Notes on a minibinder for a MoaD/ThiS family protein

The target is a MoaD/ThiS family protein from Anaerolineae, possibly a single domain of it. The site spans several strands, their adjoining loops, the edge of a helix and the C-terminal tail.

Target sequence: MNVNIEFTGVSRVLTGQPGCSLTLNPGDTIREVIIALGKQYPALIGDIITKDGKNLVATNVFSLNGKKILHESDLQFQPADGDKLILLSLLAGG

Starting binder, a helical design of 92 residues: DESAAERLSDEEVEDFFELYLEIWSNAIENAEDEEELEELRALSGEIEEQMKDRFDRLEKAGANIELYRRLLDEAAEELRERFEAKREELRQ

All structures here are predictions, and the outcomes are computed from them rather than measured. Each step applies several swaps to the binder and is compared with the working design, the best so far, so no swap is tested alone.

The first step, Asp1Thr/Asn26Tyr/Ala27Ile, is computed to be unfavorable. Tyr26 rests on target Lys67 but gives up asparagine's hydrogen bond to the target's Gly66 backbone. Ile27 presses more closely on target residues 67 to 69, while binder Asn30 loses its own backbone bond there. Added bulk seems a poor trade for these polar contacts. The starting binder remains the working design.

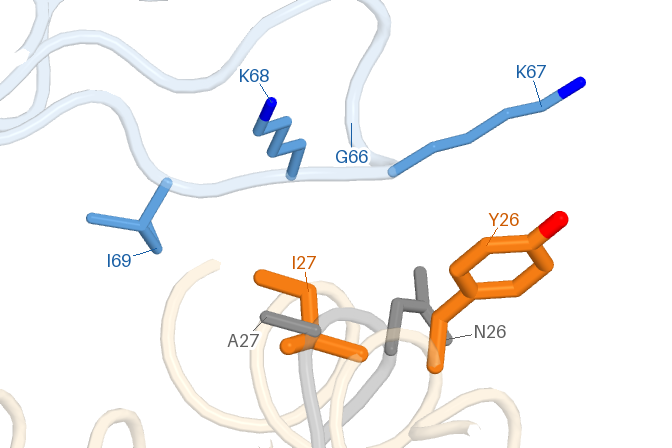
Ala27Ile and Asn26Tyr beside target Gly66, Lys67, Lys68 and Ile69, with old side chains gray, new ones orange and target residues blue. In every panel, a dashed line is a polar contact in that particular model; the text follows the consensus of the predictions, so the two can differ.

Leu19Val/Arg54Thr/Tyr68His is predicted to destabilize the complex. In helix 2, the shorter Val19 only grazes target Thr8 and Leu88, and in helix 4, His68 drops tyrosine's contact with target Leu90. Thr54 still meets target Leu91. Thinner cover over the hydrophobic surface is a plausible cost.

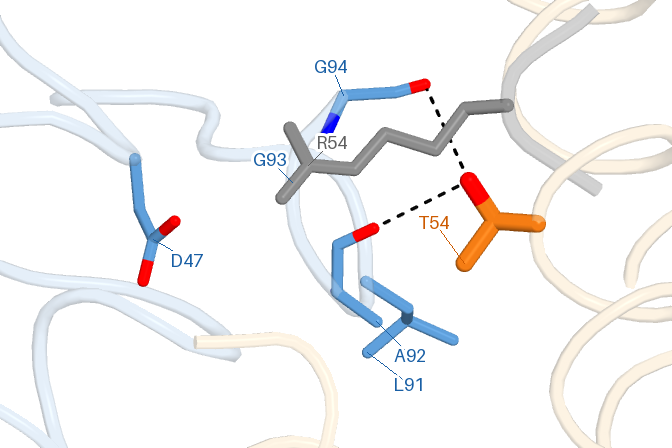
Arg54Thr near target Leu91, Ala92, Gly93 and Gly94.

With Arg7Tyr/Phe16Leu/Phe17Ala, the computed outcome is essentially unchanged. Leu16 keeps target Leu90 but leaves Leu88, and Ala17 no longer reaches the target. In possible compensation, Tyr7 extends from target Val13 onto Val10 and Leu14. These swaps are not kept.

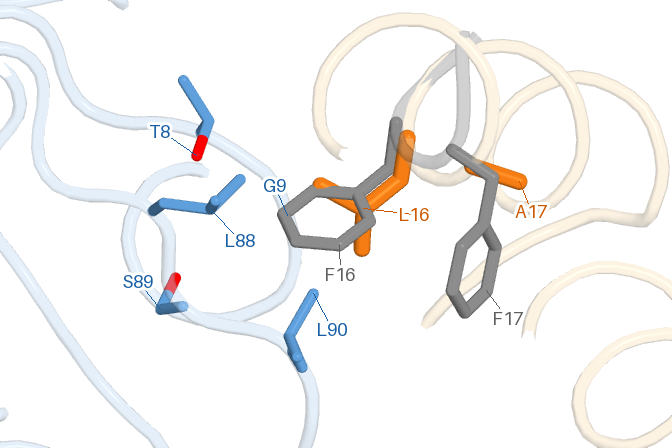
Phe16Leu and Phe17Ala near target Thr8, Gly9, Leu88 and Leu90.

Phe16Tyr/Leu40Gln/Leu58Met is computed to be neutral. Tyr16 retains the ring against target Leu88 and Leu90 and adds a hydrogen bond to the Ser89 backbone. Gln40 bonds to the target's Ile69 backbone, and Met58 reaches target Leu91. Binder Asn30 loses its bond, perhaps offsetting these gains, and the working design stands.

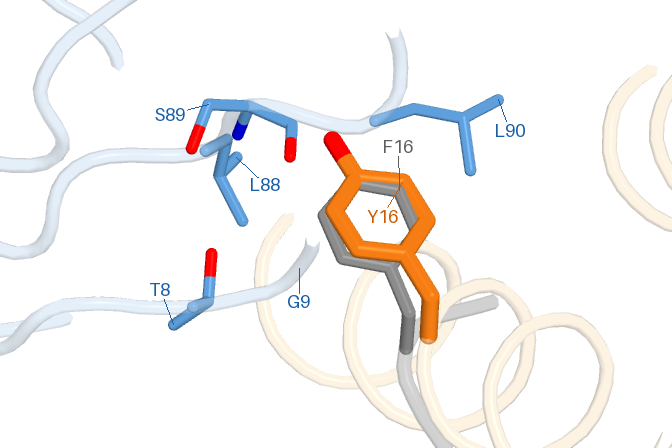
Phe16Tyr beside target Gly9, Leu88, Ser89 and Leu90.

Phe16His/Ala27Arg/Leu43Met is predicted to destabilize the complex severely. No reliable binding arrangement emerges, so contacts cannot explain the result. Putting arginine where alanine sat beside target Lys67 and Lys68 could cause crowding and repulsion, but that is conjecture.

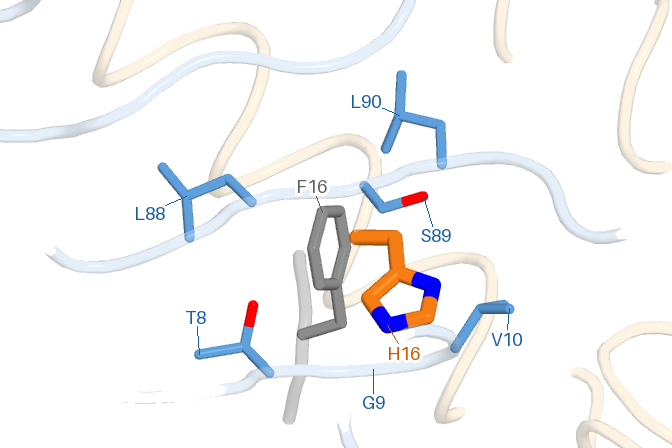
Phe16His with target Thr8, Gly9, Leu88, Ser89 and Leu90.

Predicted stability hardly moves with Phe16Asp/Ala27Asp/Leu58Phe, which is set aside. Asp16 exchanges hydrophobic packing for a salt bridge with target Arg12 and a bond to the Gly9 backbone. Asp27 bonds to the target's Ile69 backbone, and Phe58 covers target Leu91 and Ala92. A ring at binder position 16 thus appears dispensable when other contacts replace it.

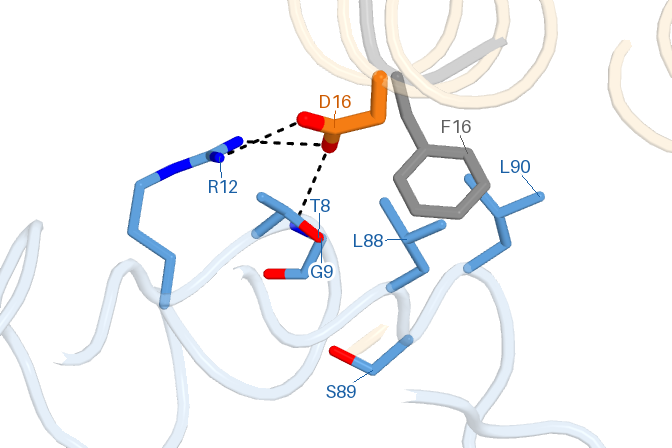
Phe16Asp near target Gly9, Arg12, Leu88 and Leu90.

The step Phe16Met/Leu43Glu/Leu58Ile is computed to be unfavorable. Met16 touches target Gly9 and Leu90 but not Leu88. Glu43 adds a hydrogen bond to target His71, and Ile58 meets target Leu91. Binder Phe55 and Tyr68 both leave target Leu90, which may outweigh the additions.

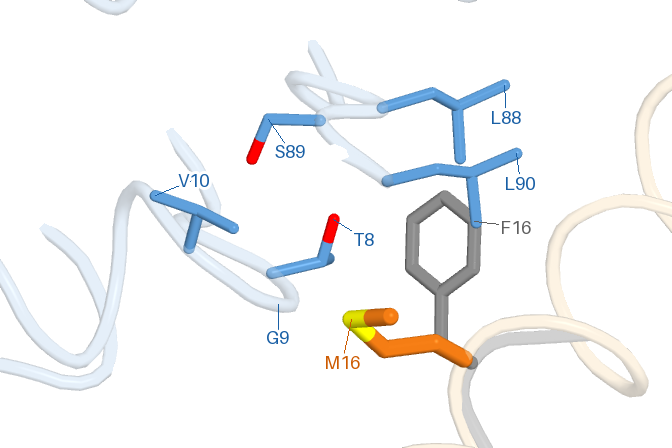
Phe16Met near target Gly9, Leu88 and Leu90.

Phe16Tyr/Leu19Lys/Ile23Leu is predicted to stabilize the complex and becomes the working design. Tyr16 preserves phenylalanine's contacts. Lys19 leaves target Thr8 and Leu88 to form a salt bridge with Glu6, laying its hydrocarbon stem on Ile86. Leu23 holds target Ser63, Ile86 and Leu88 and also reaches Gly66. Since Tyr16 appeared earlier in a neutral step, the other two swaps are likelier contributors, though neither is isolated.

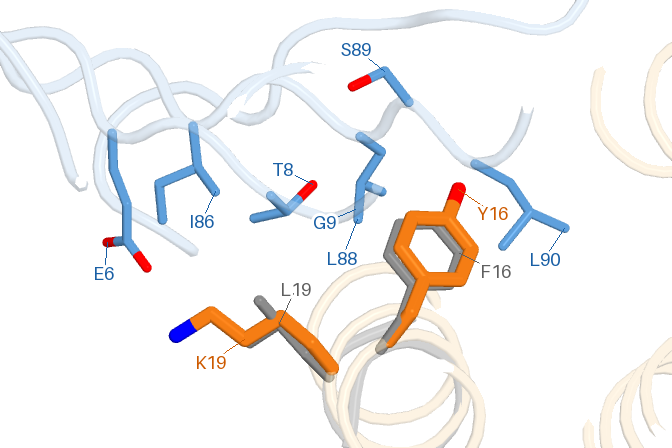
Phe16Tyr and Leu19Lys against target Glu6, Thr8, Ile86, Leu88 and Leu90.

Lys19Leu/Ala27Val/Gln50Asn is computed to be strongly unfavorable. Leu19 returns to target Thr8 and Leu88, giving up the salt bridge. Val27 shifts from target Ile69 toward Lys67, and binder Asn30 loses its bond to that lysine's backbone. A new bond from Asn50 to the target's Ala58 backbone apparently cannot compensate.

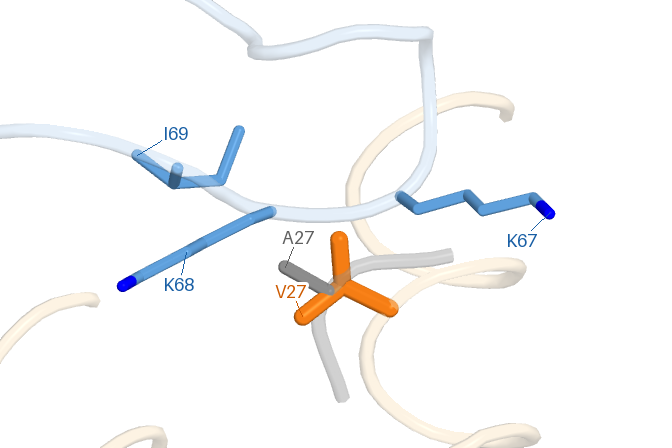
Ala27Val beside target Lys67, Lys68 and Ile69.

Next, Lys19Arg/Ile47Phe/Tyr68Phe is predicted to destabilize the complex. Arg19 still pairs with target Glu6, but leaves Ile86 and brings its positive charge near Lys84, a possible source of repulsion. Phe47 spreads from target Thr59 onto Asn60 and Val61, and Phe68 keeps tyrosine's packing, so neither shows an obvious loss.

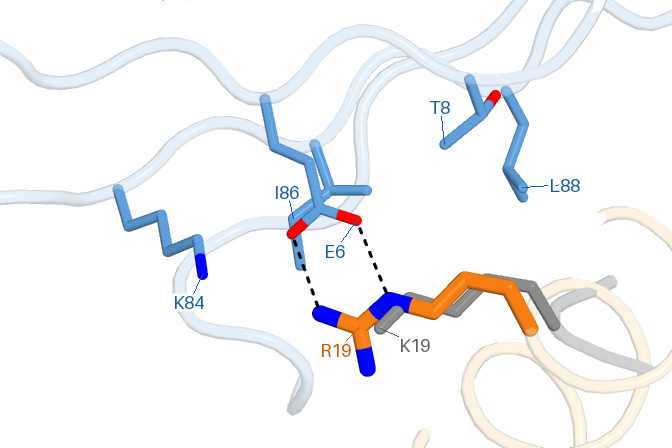
Lys19Arg among target Glu6, Lys84 and Ile86.

For Tyr20Val/Ala31Tyr/Arg57Leu, the computed effect is highly unfavorable. The binder changes position on the target. Val20, formerly a tyrosine skimming target Leu88, now meets Leu91. Leu57 lies on target Asp47 and Leu90, and Tyr31 only brushes the target. Binder Phe55 comes away from target Leu90 and Leu91, suggesting a poorer grip on the tail.

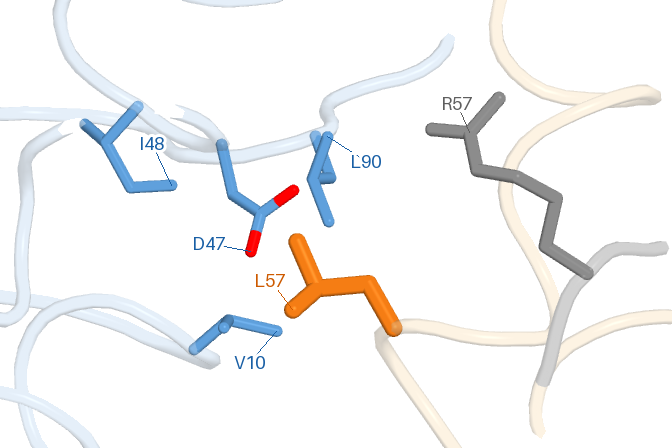
Arg57Leu near target Asp47 and Leu90, with the old binder overlaid on the new pose.

Glu2Thr/Glu46Arg/Met51Gln is computed to be favorable, and all three swaps enter the working design. In helix 3, Glu46 hardly touched target His71, whereas Arg46 hydrogen bonds to it and forms a salt bridge with Glu72. Reversing the charge beside this acidic residue is the most plausible benefit. Gln51 keeps methionine's contacts with target Thr59 and Leu90, while Thr2 stays off the interface. Binder Arg54 also gains a bond to the target's Gly93 backbone.

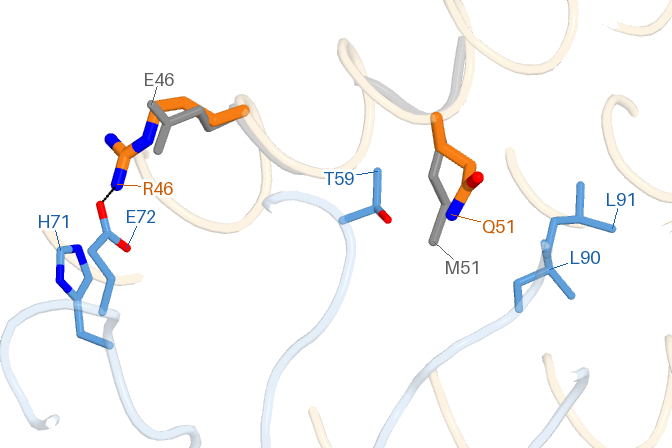
Met51Gln and Glu46Arg with target Thr59, His71, Glu72 and Leu90.

Leu23Asn/Phe55His/Leu58Asp is predicted to destabilize the complex. Asn23 bonds to target Ser63 but releases Gly66 and Ile86. His55 loses phenylalanine's hold on target Leu90 and Leu91, and Asp58 moves from target Gly94 to Gly93. Polar side chains probably cover these hydrophobic patches less well.

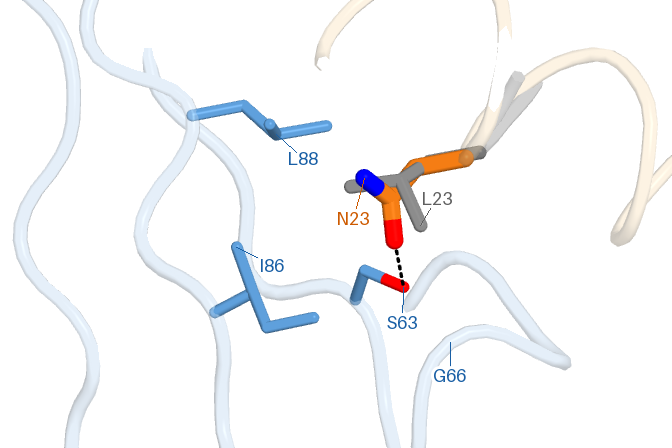
Leu23Asn near target Ser63, Gly66, Ile86 and Leu88.

An unfavorable result is computed for Tyr16His/Glu36His/Gln50Met. His16 bonds to the target backbone at Gly9 and Ser89 but leaves Leu88. His36 drops the salt bridge that glutamate made with target Lys68. These losses may exceed what Met50 gains by settling on target Ala58 and Thr59.

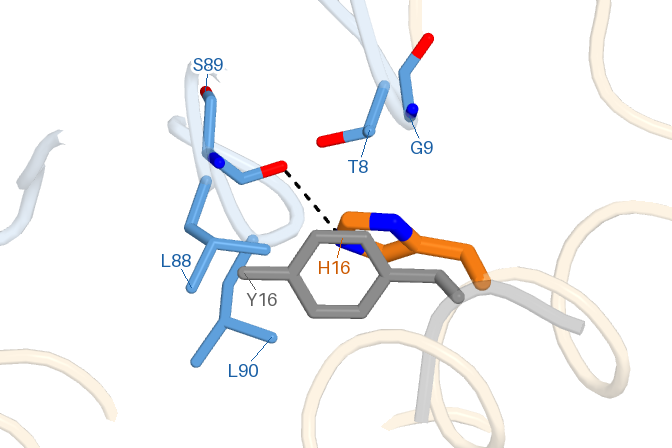
Tyr16His beside target Gly9, Leu88, Ser89 and Leu90.

Ala31Leu/Glu36Asn/Leu43Val is predicted to destabilize the complex. Leu31 finds no lasting contact, and Val43 still touches target His71. Uncharged Asn36 cannot keep the salt bridge with target Lys68, and binder Asn30 loses its backbone bond to the same residue. As in the previous step, the acid at binder position 36 seems to be missed.

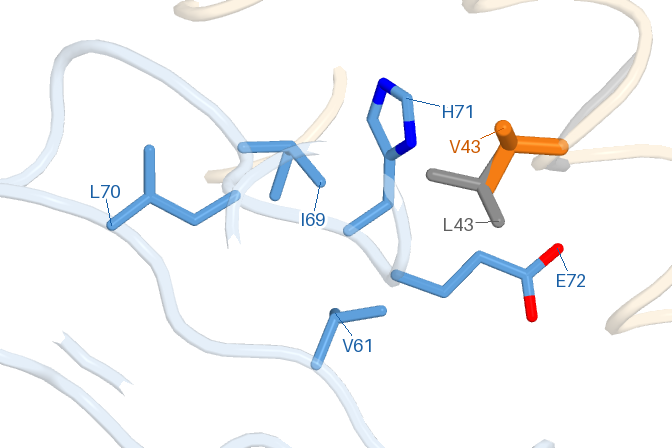
Leu43Val near target Ile69, His71 and Glu72.

Leu8Met/Leu23Ile/Ala27Phe is computed to be markedly unfavorable. Met8 extends from target Gly9 to Val13 and Leu91, but Ile23 retains only target Leu88. Phe27 spreads onto target Ser63 and Lys67, and binder Asn30 loses its bonds to the target's Lys67 and Lys68. Isoleucine sat well in the starting design, so the large ring may be prying helix 2 away.

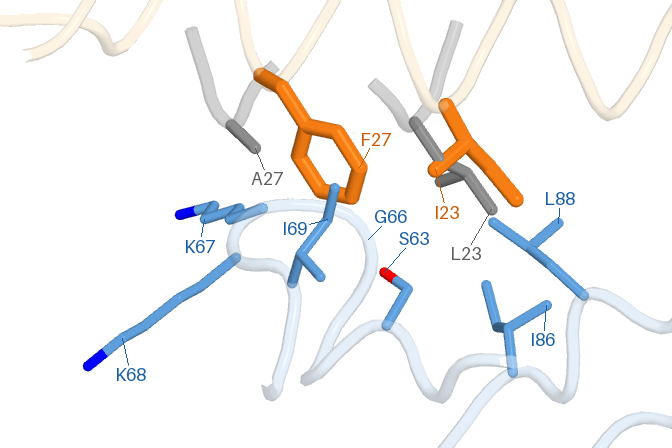
Ala27Phe and Leu23Ile near target Ser63, Lys67, Lys68, Ile69 and Leu88.

The best design overall carries Glu2Thr/Phe16Tyr/Leu19Lys/Ile23Leu/Glu46Arg/Met51Gln. Its interface is confidently modelled and is predicted to be more stable than the starting one.

Final sequence: DTSAAERLSDEEVEDYFEKYLELWSNAIENAEDEEELEELRALSGRIEEQQKDRFDRLEKAGANIELYRRLLDEAAEELRERFEAKREELRQ

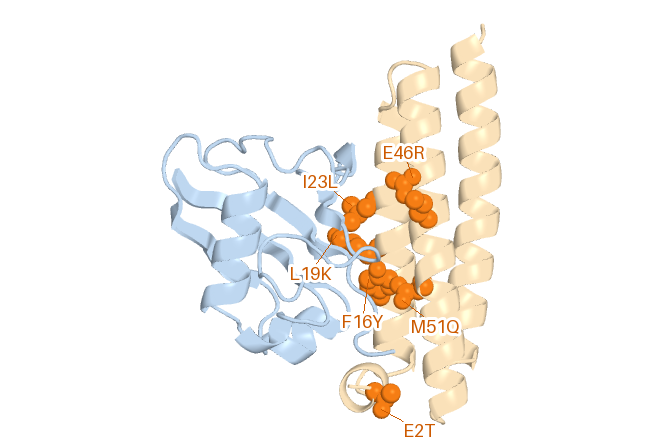
The final complex, with the target pale blue, the binder pale orange and side chains that differ from the start as orange spheres.

The predictions favor a binder that covers the target's Ile86, Leu88, Leu90 and Leu91 with hydrophobic side chains, here Tyr16, Leu23, Phe55 and Tyr68, although position 16 tolerates some alternatives. Around that patch they favor complementary charges: binder Lys19 against target Glu6, binder Glu36 against target Lys68, and binder Arg46 against target His71 and Glu72. Along target residues 66 to 69, they favor backbone hydrogen bonds from binder Asn26 and Asn30, with a small alanine at position 27.

They weigh against larger hydrophobic or positive side chains at binder position 27, where only aspartate came through without a net loss. Arginine at 19, removal of the acid at 36, and polar replacements at 23 and 55 also look best avoided. Each of these preferences is inferred from swaps made in combination.